Q: The target is a YlxR domain-containing protein from an Actinomycetes bacterium: MPIPIRSCIACRKRENYSELLRVVRVGNQVLPDEDHRKFGRGAWLHRNCFDLAKERRSFQRAFRTDESLSMEPLEKFLNN

The starting antibody Fv, numbered sequentially along each chain, is: VH: QVQLKESGPGLVAPSQSLSITCTVSGFFLWFANVNWVRQPPEKGLEWLGMIIAGIPNKYNSALKSRLSITKDNSKSQVFLKMNSLQTDDTARYYCAMFDPDQPKIYWGQGTLVTVSA VL: NIMMTQSPSSLAVSAGEKVTMSCKSSQSSSDHYLLAYSTAWYQQKPGQSPKLLIYWLSNRKSGVPDRFTGSGSGTDFTLTINSVQTEDLAVYYCHQYDKMGTFGGGTKLEIK

The two are predicted to dock like this:
């Protein structure tokens, strides 16, 4: 069984999921899920596509919401 | 249905190595985040480590030098190896698998490993 | 490693009483967003494997009775059972997944 393929929500490129970071929406927050242990609907993102994802409103589209989403937990994770 | 089953040696002498196999059925192991957890008799749970394809393994830092987790996707098996066993390594050893998209964690029944001279 | 300290280690109550148990993380509160959403509570009944009750601080897993409530902030987390039932006899563990994985020492609940 090959590694699953997912699309980056920002650039739309298809990758082995190991090349992408799973992110999960909880309430109005977007959280990183590096180990695939956070329950919930996931979306997939290249670590270096964070700014592009913000520019394109990729998180809102992926999570099907018009609500304001806080990216602070994800941004803090990516800058560490 | 998804099932996990641990298979281990039962009895091991001090200073020897432990090998335990977790066999996963009813789910594609390739996707799975599989964790090892142990529980000494009458004591609490202790996380040992995890494996998931394409991501570096993580280990309990206190035990890291003695632990190795590997898997064989074609056999749907995950392996725990622990070196230099002592009597306080006596425990029930569990494998547990996360399925975050269907918010479930599947646990095996555990296998008892006794370390005794 | 992050330490997760549970208290009390055991308690006994009568059926129908409210029970509160706590779990404290040694992790700095500066990472509280990730920690709060990387904490779970497990129930382990005698002779059984652990069972997930609460994830994401306060989110009940499907099938878990609403008498079980998770809460907390910063590095302090609480499991509350609002009206204890006899089938709630178990050891309860908190577990943190933010970096590695750490279980608390457990809280044993007994029914008088």
């Amino acid at each position: 069984m090959p590694i699953p393929i997912r699309s980056c929500i920002a650039c739309r490129k298809r990758e082995n999921y190991s090349e992408l970071l799973r992110v999960v929406r909880v309430g109005n927050q977007v959280l990183p899920d590096e180990d695939h242990r956070k329950f919930g609907r996931g979306a997939w993102l290249h670590r270096n596509c964070f700014d592009l994802a913000k520019e394109r409103r990729s998180f809102q589209r992926a999570f099907r919401t018009d609500e304001s989403l806080s990216m602070e937990p994800l941004e803090k994770f990516l800058n560490n | 249905q998804v099932q996990l089953k641990e298979s281990g040696p039962g009895l091991v002498a001090p200073s020897q190595s432990l090998s335990i196999t977790c066999t996963v059925s009813g789910f594609f192991l390739w996707f799975a985040n599989v964790n090892w957890v142990r529980q000494p008799p009458e004591k609490g749970l202790e996380w040992l480590g995890m494996i998931i394809a394409g991501i570096p393994n993580k280990y309990n830092s206190a035990l890291k030098s003695r632990l190795s987790i590997t898997k064989d996707n074609s056999k749907s098996q995950v392996f725990l190896k622990m070196n230099s066993l002592q009597t306080d390594d006596t425990a029930r050893y569990y494998c547990a698998m996360f399925d975050p998209d269907q918010p479930k964690i599947y646990w095996g029944q555990g296998t008892l490993v006794t370390v005794s001279a | 490693n992050i330490m997760m300290t549970q208290s009390p280690s055991s308690l006994a109550v009568s059926a129908g009483e409210k029970v509160t148990m706590s779990c404290k993380s040694s992790q700095s509160s500066s990472d509280h967003y990730l920690l709060a959403y990387s904490t779970a509570w497990y129930q382990q009944k005698p002779g059984q494997s652990p069972k997930l009750l609460i994830y994401w601080l306060s989110n009940r897993k499907s099938g878990v009775p609403d008498r079980f409530t998770g809460s907390g902030s910063g590095t302090d987390f609480t499991l509350t059972i609002n009206s204890v039932q006899t089938e709630d006899l178990a050891v309860y563990y908190c577990h943190q997944y933010d970096k590695m994985g750490t279980f608390g020492g457990g809280t044993k609940l007994e029914i008088k």

Where do they meet?

A: Mainly along the target's loop from Asp35 to Gly40, where charged residues precede an aromatic Phe39, and around its N-terminus and Tyr17. All structures and outcomes here come from computation, not measurement.

Q: Judge the variant with heavy-chain Phe31Met and Met50Asn plus light-chain Leu34Tyr: does binding drop?

A: Yes, predicted binding drops sharply. The original residues rest against target Pro4, Asp35 and Pro32, respectively. The variant cannot be placed reliably, so the cause is unclear.

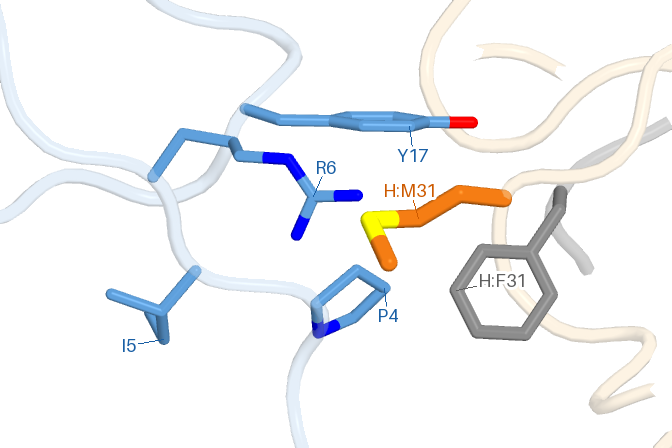
Heavy-chain Phe31Met near target Pro4 and Tyr17, with the old side chain gray, the new orange and the target blue. Dashes in these pictures mark polar contacts in a single prediction; some don't hold up in repeat predictions, and the text doesn't count them.

Q: Might heavy-chain Lys58Met and Asp101Pro with light-chain Ser30Gly bind more poorly?

A: Yes, far poorer binding is expected. The heavy-chain replacements remove charges that pair with target Asp35 and Arg22, while the serine only grazes target Lys76. Lost salt bridges may matter, but no trustworthy pose emerges.

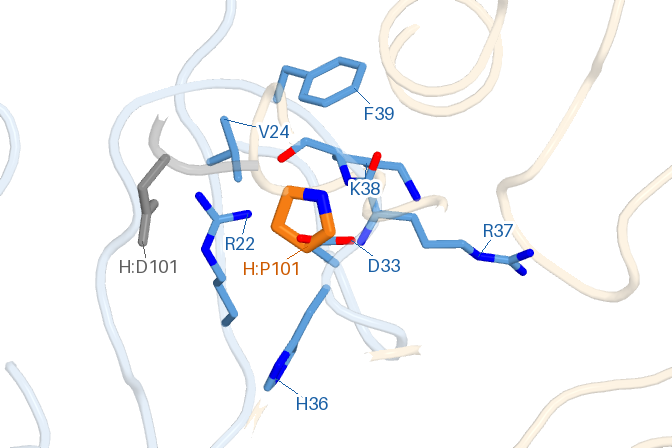
Heavy-chain Asp101Pro, laid onto the parent's pose, near target Arg22 and Phe39.

Q: Do heavy-chain Phe31Leu, Ile55Arg and Pro103Gly weaken the interaction?

A: No, the modelled interaction tightens greatly, and this becomes the parent sequence. In CDR-H1, leucine keeps target Pro4, adds Tyr17 and makes a backbone hydrogen bond to His36. In CDR-H2, arginine forms salt bridges with target Glu34 and Asp35, which isoleucine only brushes. In CDR-H3, glycine trades packing on target Phe39 for a backbone bond with Gly40.

Heavy-chain Phe98 also gains contacts, though heavy-chain Asp101 loses target Arg22. Charge complementarity and a more flexible loop plausibly help, but no replacement can be credited alone.

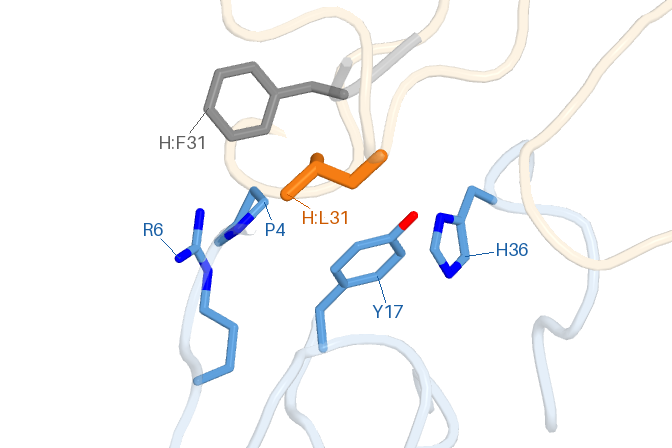
Heavy-chain Phe31Leu near target Pro4, Tyr17 and His36.

Q: I'm worried heavy-chain Trp30Thr, Ala53Asp and Lys58Asp might wreck binding. Should I be?

A: No, predicted binding stays about level, and the parent sequence stands. Threonine keeps target Pro4 and the backbone bond to Tyr17, but covers less than tryptophan. Position 53 still skims target Tyr17. Position 58 loses both its attraction to target Asp35 and its repulsion from Arg37, which may cancel.

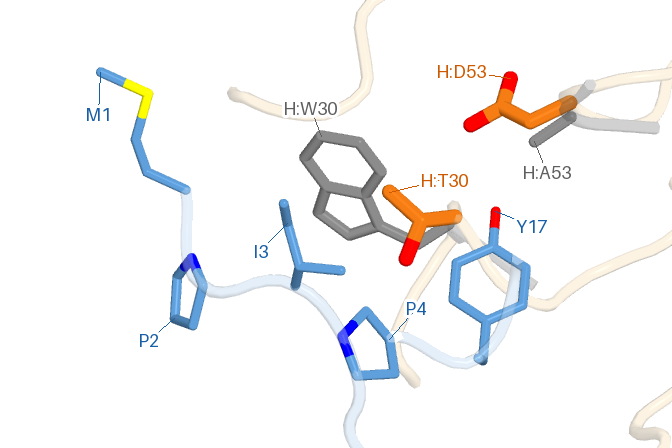
Heavy-chain Trp30Thr and Ala53Asp near target Pro4 and Tyr17.

Q: Do heavy-chain Trp30Ala and Lys58Asp with light-chain Tyr33Asn compromise binding relative to the parent sequence?

A: Yes, they are predicted to. Alanine gives up target Met1 and Ile3, aspartate again loses Asp35, and asparagine abandons Pro73. The previous variant tolerates similar heavy-chain losses, so suspicion leans toward the missing light-chain tyrosine.

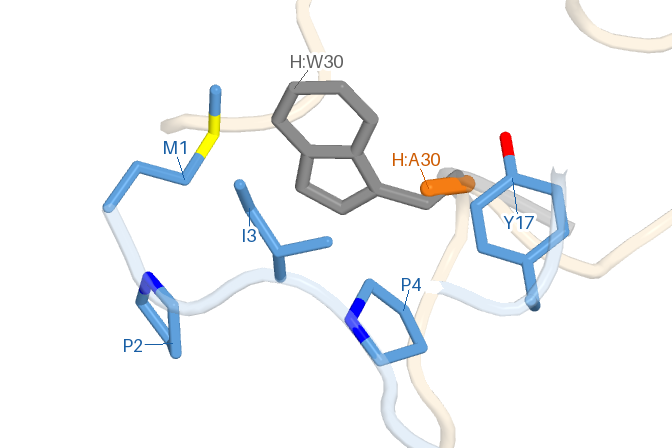
Heavy-chain Trp30Ala near target Met1, Ile3, Pro4 and Tyr17.

Q: Judge heavy-chain Ile52Leu and Phe98Tyr with light-chain Tyr55Phe: does binding drop?

A: Yes, it drops in the prediction. Heavy-chain Phe98, in CDR-H3, lies against target Arg22 and His36 through Phe39; tyrosine retains only Arg37 and Phe39, perhaps because its hydroxyl needs room. The backbone bond to target Gly40 also goes. Leucine adds target His36, and light-chain position 55 keeps Phe39.

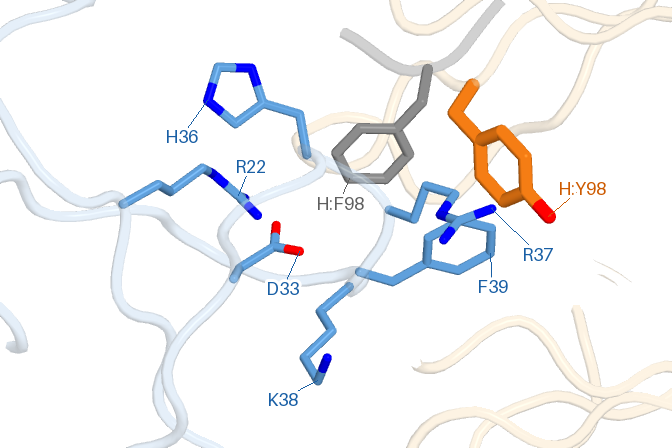
Heavy-chain Phe98Tyr near target Arg22, His36, Arg37 and Phe39.

Q: Might heavy-chain Ile52His, Pro100Trp and Asp101Val bind more poorly?

A: Yes, much poorer binding is expected. Isoleucine contacts target Asp35, proline nestles against Arg22, His36 and Trp44, and aspartate now pairs with Arg6. Added bulk and lost charge could disrupt this, but the variant's placement is too uncertain to tell.

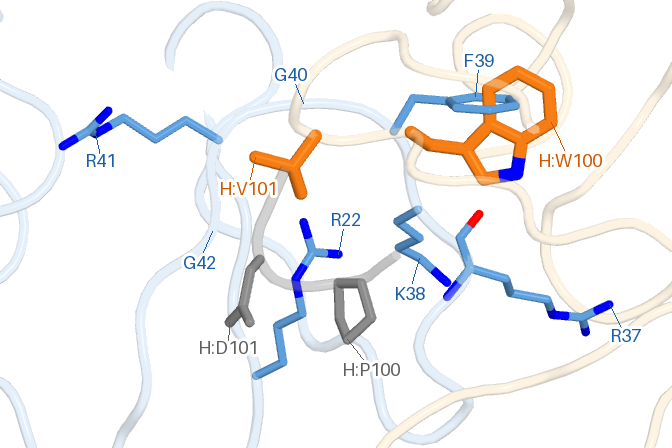
Heavy-chain Asp101Val and Pro100Trp, laid onto the parent's pose, near target Arg22 and Gly40.

Q: Do heavy-chain Asn33Leu and Phe98Ile with light-chain Tyr33Asn weaken the interaction?

A: Yes, the modelled interaction weakens greatly. Leucine touches target Arg37 but cannot make asparagine's side-chain hydrogen bond to the Asp35 backbone. Isoleucine keeps only target Arg37 and Phe39, and the light chain loses Pro73. These losses probably accumulate.

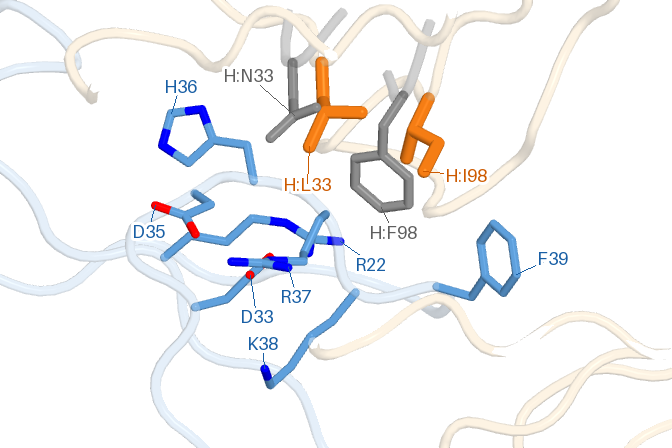
Heavy-chain Phe98Ile and Asn33Leu near target Asp35, Arg37 and Phe39.

Q: Should I worry that heavy-chain Asn33Leu and Pro100Leu with light-chain Asp98Tyr might wreck binding?

A: Yes, binding is predicted to worsen severely. The original residues hydrogen-bond to target Asp35, Arg22 and Arg37, respectively. No dependable pose shows what survives, though Asn33Leu again accompanies a large decline.

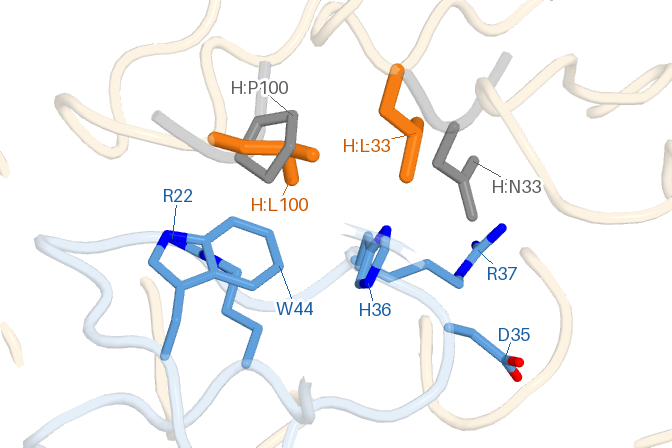
Heavy-chain Pro100Leu and Asn33Leu near target Arg22, Asp35 and His36.

Q: Do heavy-chain Phe28Ser and Ile52Val with light-chain Leu34Phe compromise binding?

A: No, they are a predicted improvement and join the parent sequence. The smaller valine keeps target Asp35 and adds His36. Serine, like the phenylalanine before it, only skims the target's N-terminus, while light-chain position 34 exchanges packing on target Leu31 for a glancing touch on Gln29. New hydrogen bonds to target Met1 and Arg37 appear elsewhere, so the gain may be indirect.

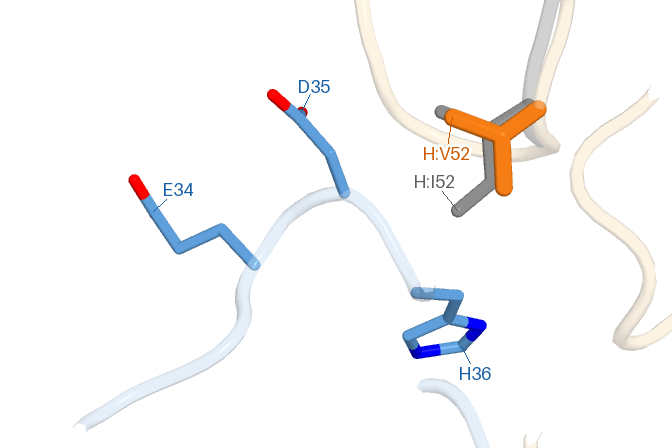
Heavy-chain Ile52Val near target Glu34, Asp35 and His36.

Q: Judge heavy-chain Phe98Ile, Pro100Leu and Lys104Glu: does binding drop?

A: Yes, computed binding falls. Isoleucine holds only target Phe39, suggesting it cannot replace the ring's broad face. Leucine preserves proline's contacts, and position 104 stays clear of the target.

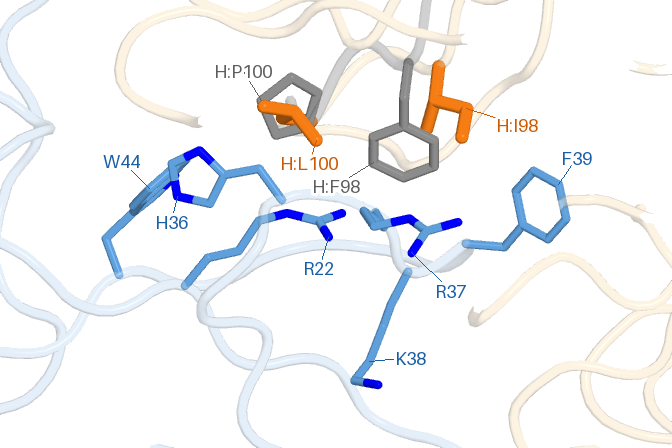
Heavy-chain Phe98Ile and Pro100Leu near target Arg22, His36 and Phe39.

Q: Might heavy-chain Pro100Leu with light-chain Asp31Val and His32Gly bind more poorly?

A: Yes, poorer binding is expected. Leucine keeps target Arg22 and His36 and adds a backbone bond with Gly42; the light-chain positions make little contact before or after. As in the previous variant, however, heavy-chain Leu31 and Asn33 lose their bonds to target His36 and Asp35. Proline's rigidity may help align the neighboring loop.

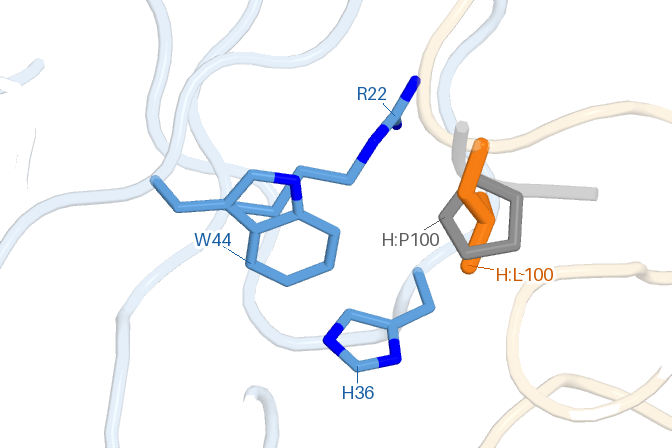
Heavy-chain Pro100Leu near target Arg22, His36 and Trp44.

Q: Do heavy-chain Ile105Val and light-chain Tyr55Ile and Tyr97Lys weaken the interaction?

A: Yes, the predicted weakening is large. All three original residues surround target Phe39. Valine scarcely reaches it, and although isoleucine and lysine still touch it, two aromatic walls are gone. Lysine also brings positive charge beside target Arg37. A poorer pocket is the likely cost.

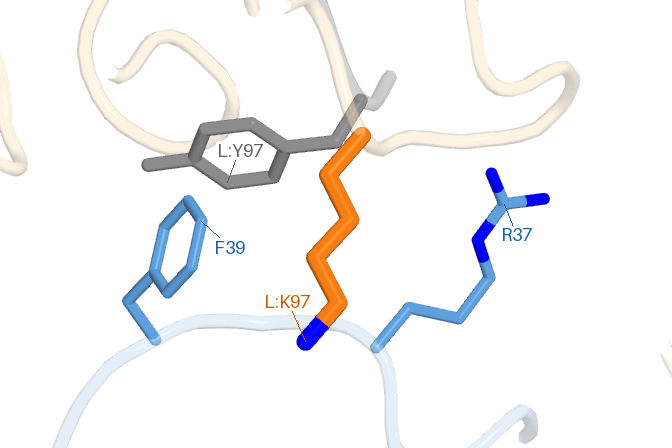
Light-chain Tyr97Lys near target Arg37 and Phe39.

Q: I'm worried about heavy-chain Gly103Leu with light-chain Tyr33Arg and Trp56Phe. Should I be?

A: Yes, binding is predicted to worsen greatly. Leucine touches target Phe39 but forfeits the Gly40 bond. Arginine trades packing on target Leu31 and Pro73 for a salt bridge with Glu72. In CDR-L2, phenylalanine lacks tryptophan's ring NH, and loses the hydrogen bond to target Phe39's backbone along with the Lys38 contact.

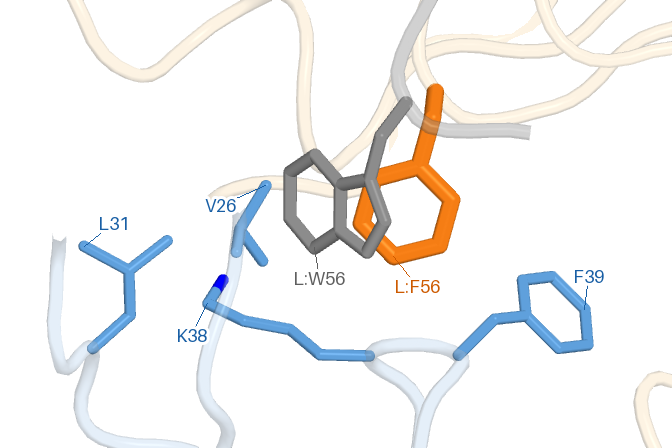
Light-chain Trp56Phe near target Val26, Lys38 and Phe39.

Q: Do heavy-chain Leu31Ile and Phe98Leu with light-chain Tyr97Met compromise binding?

A: Yes, in the model they do. Isoleucine preserves its position's contacts and methionine keeps target Phe39. But leucine lets go of target Arg22, His36 and Lys38, and two CDR-L3 backbone bonds to Arg37 vanish. Either lost ring could be responsible.

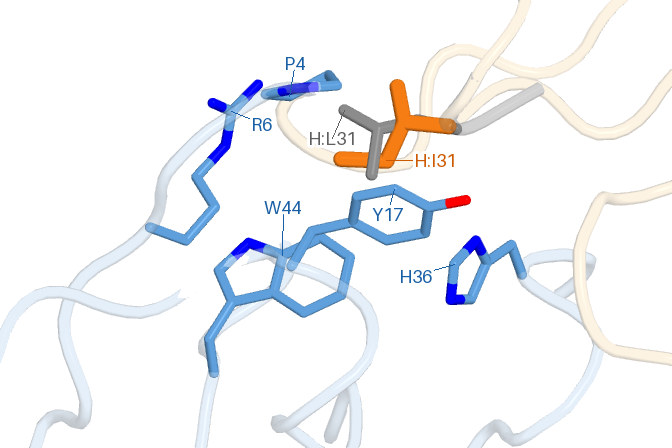
Heavy-chain Leu31Ile near target Pro4, Tyr17, His36 and Trp44.

Q: Judge heavy-chain Phe98Tyr with light-chain Tyr33Ser and Tyr55Phe: does binding drop?

A: Yes, predicted binding drops steeply. The new tyrosine hydrogen-bonds to the target backbone from Lys38 to Gly40, but loses Arg22, and heavy-chain Gly103 loses Gly40. Serine surrenders target Leu31 and Pro73, while phenylalanine keeps Phe39. The added bonds apparently cannot offset these losses.

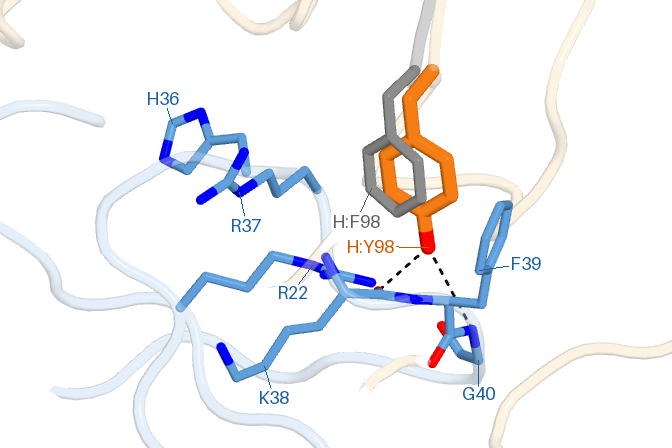
Heavy-chain Phe98Tyr near target Arg22, Lys38, Phe39 and Gly40.

Q: Might heavy-chain Gln102Lys and Gly103Gln with light-chain Trp56Tyr bind more poorly?

A: Yes, poorer binding is expected. Tyrosine reproduces tryptophan's contacts, and lysine loses only a faint touch on target Gly40. The new glutamine bonds to target Gly40 through its side chain, replacing glycine's backbone bond. Heavy-chain Phe98 and Pro100 both lose contacts with target Arg22, suggesting CDR-H3 shifts.

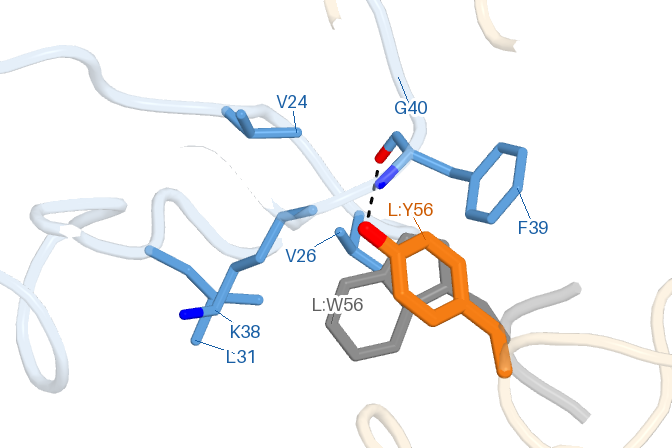
Light-chain Trp56Tyr near target Val26, Lys38 and Phe39.

Q: Do heavy-chain Ala53Ile and Phe98Tyr with light-chain Asp98Glu weaken the interaction?

A: Yes, the computed interaction weakens. Isoleucine, like alanine, only grazes target Tyr17, and glutamate adds a salt bridge with Lys38. Tyrosine again bonds to the target backbone but loses Arg22, while heavy-chain Gly103 loses Gly40. That recurring pattern points toward the hydroxyl, without isolating it.

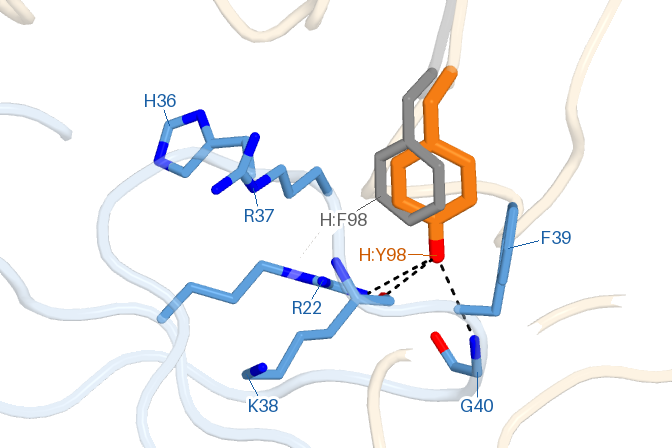
Heavy-chain Phe98Tyr near target Arg22, Lys38 and Gly40.

Q: Which design is best overall?

A: The one carrying heavy-chain Phe28Ser, Phe31Leu, Ile52Val, Ile55Arg and Pro103Gly with light-chain Leu34Phe. It has a confidently modelled interface and is predicted to bind far better than the start: VH: QVQLKESGPGLVAPSQSLSITCTVSGFSLWLANVNWVRQPPEKGLEWLGMIVAGRPNKYNSALKSRLSITKDNSKSQVFLKMNSLQTDDTARYYCAMFDPDQGKIYWGQGTLVTVSA VL: NIMMTQSPSSLAVSAGEKVTMSCKSSQSSSDHYFLAYSTAWYQQKPGQSPKLLIYWLSNRKSGVPDRFTGSGSGTDFTLTINSVQTEDLAVYYCHQYDKMGTFGGGTKLEIK

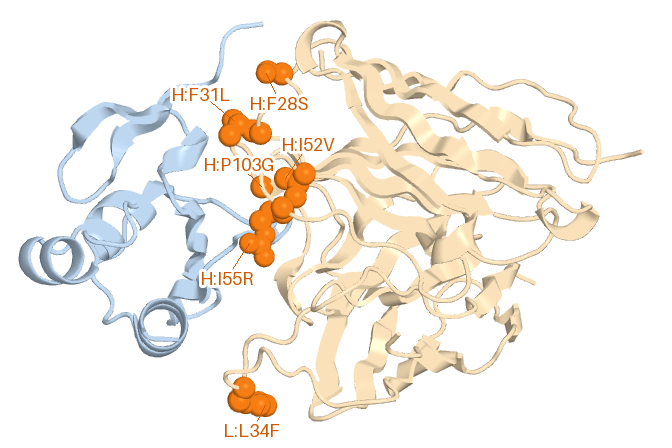
The final complex, with the target pale blue, the binder pale orange and side chains differing from the start as orange spheres.

Q: What does this target want from a binder?

A: The predictions favor a hydrophobic, largely aromatic pocket around target Phe39, built from heavy-chain Phe98 and Ile105 and light-chain Leu52, Tyr55, Trp56 and Tyr97. Beside it, they favor heavy-chain Pro100 against target Arg22 and heavy-chain Gly103 bonding to target Gly40.

The target's acidic Glu34 and Asp35 suit heavy-chain Arg55, with compact heavy-chain Val52 nearby and heavy-chain Asn33 bonding to the backbone. Heavy-chain Leu31 covers target Pro4 and Tyr17, and light-chain Tyr33 covers target Leu31 and Pro73. Heavy-chain positions 30, 53 and 58 seem more forgiving.

Because replacements come in groups, each preference is an inference. Still, the predictions argue against replacing heavy-chain Phe98, even with tyrosine, enlarging heavy-chain Pro100 or Gly103, making heavy-chain Asn33 hydrophobic, or giving up aromatic packing for a new polar contact.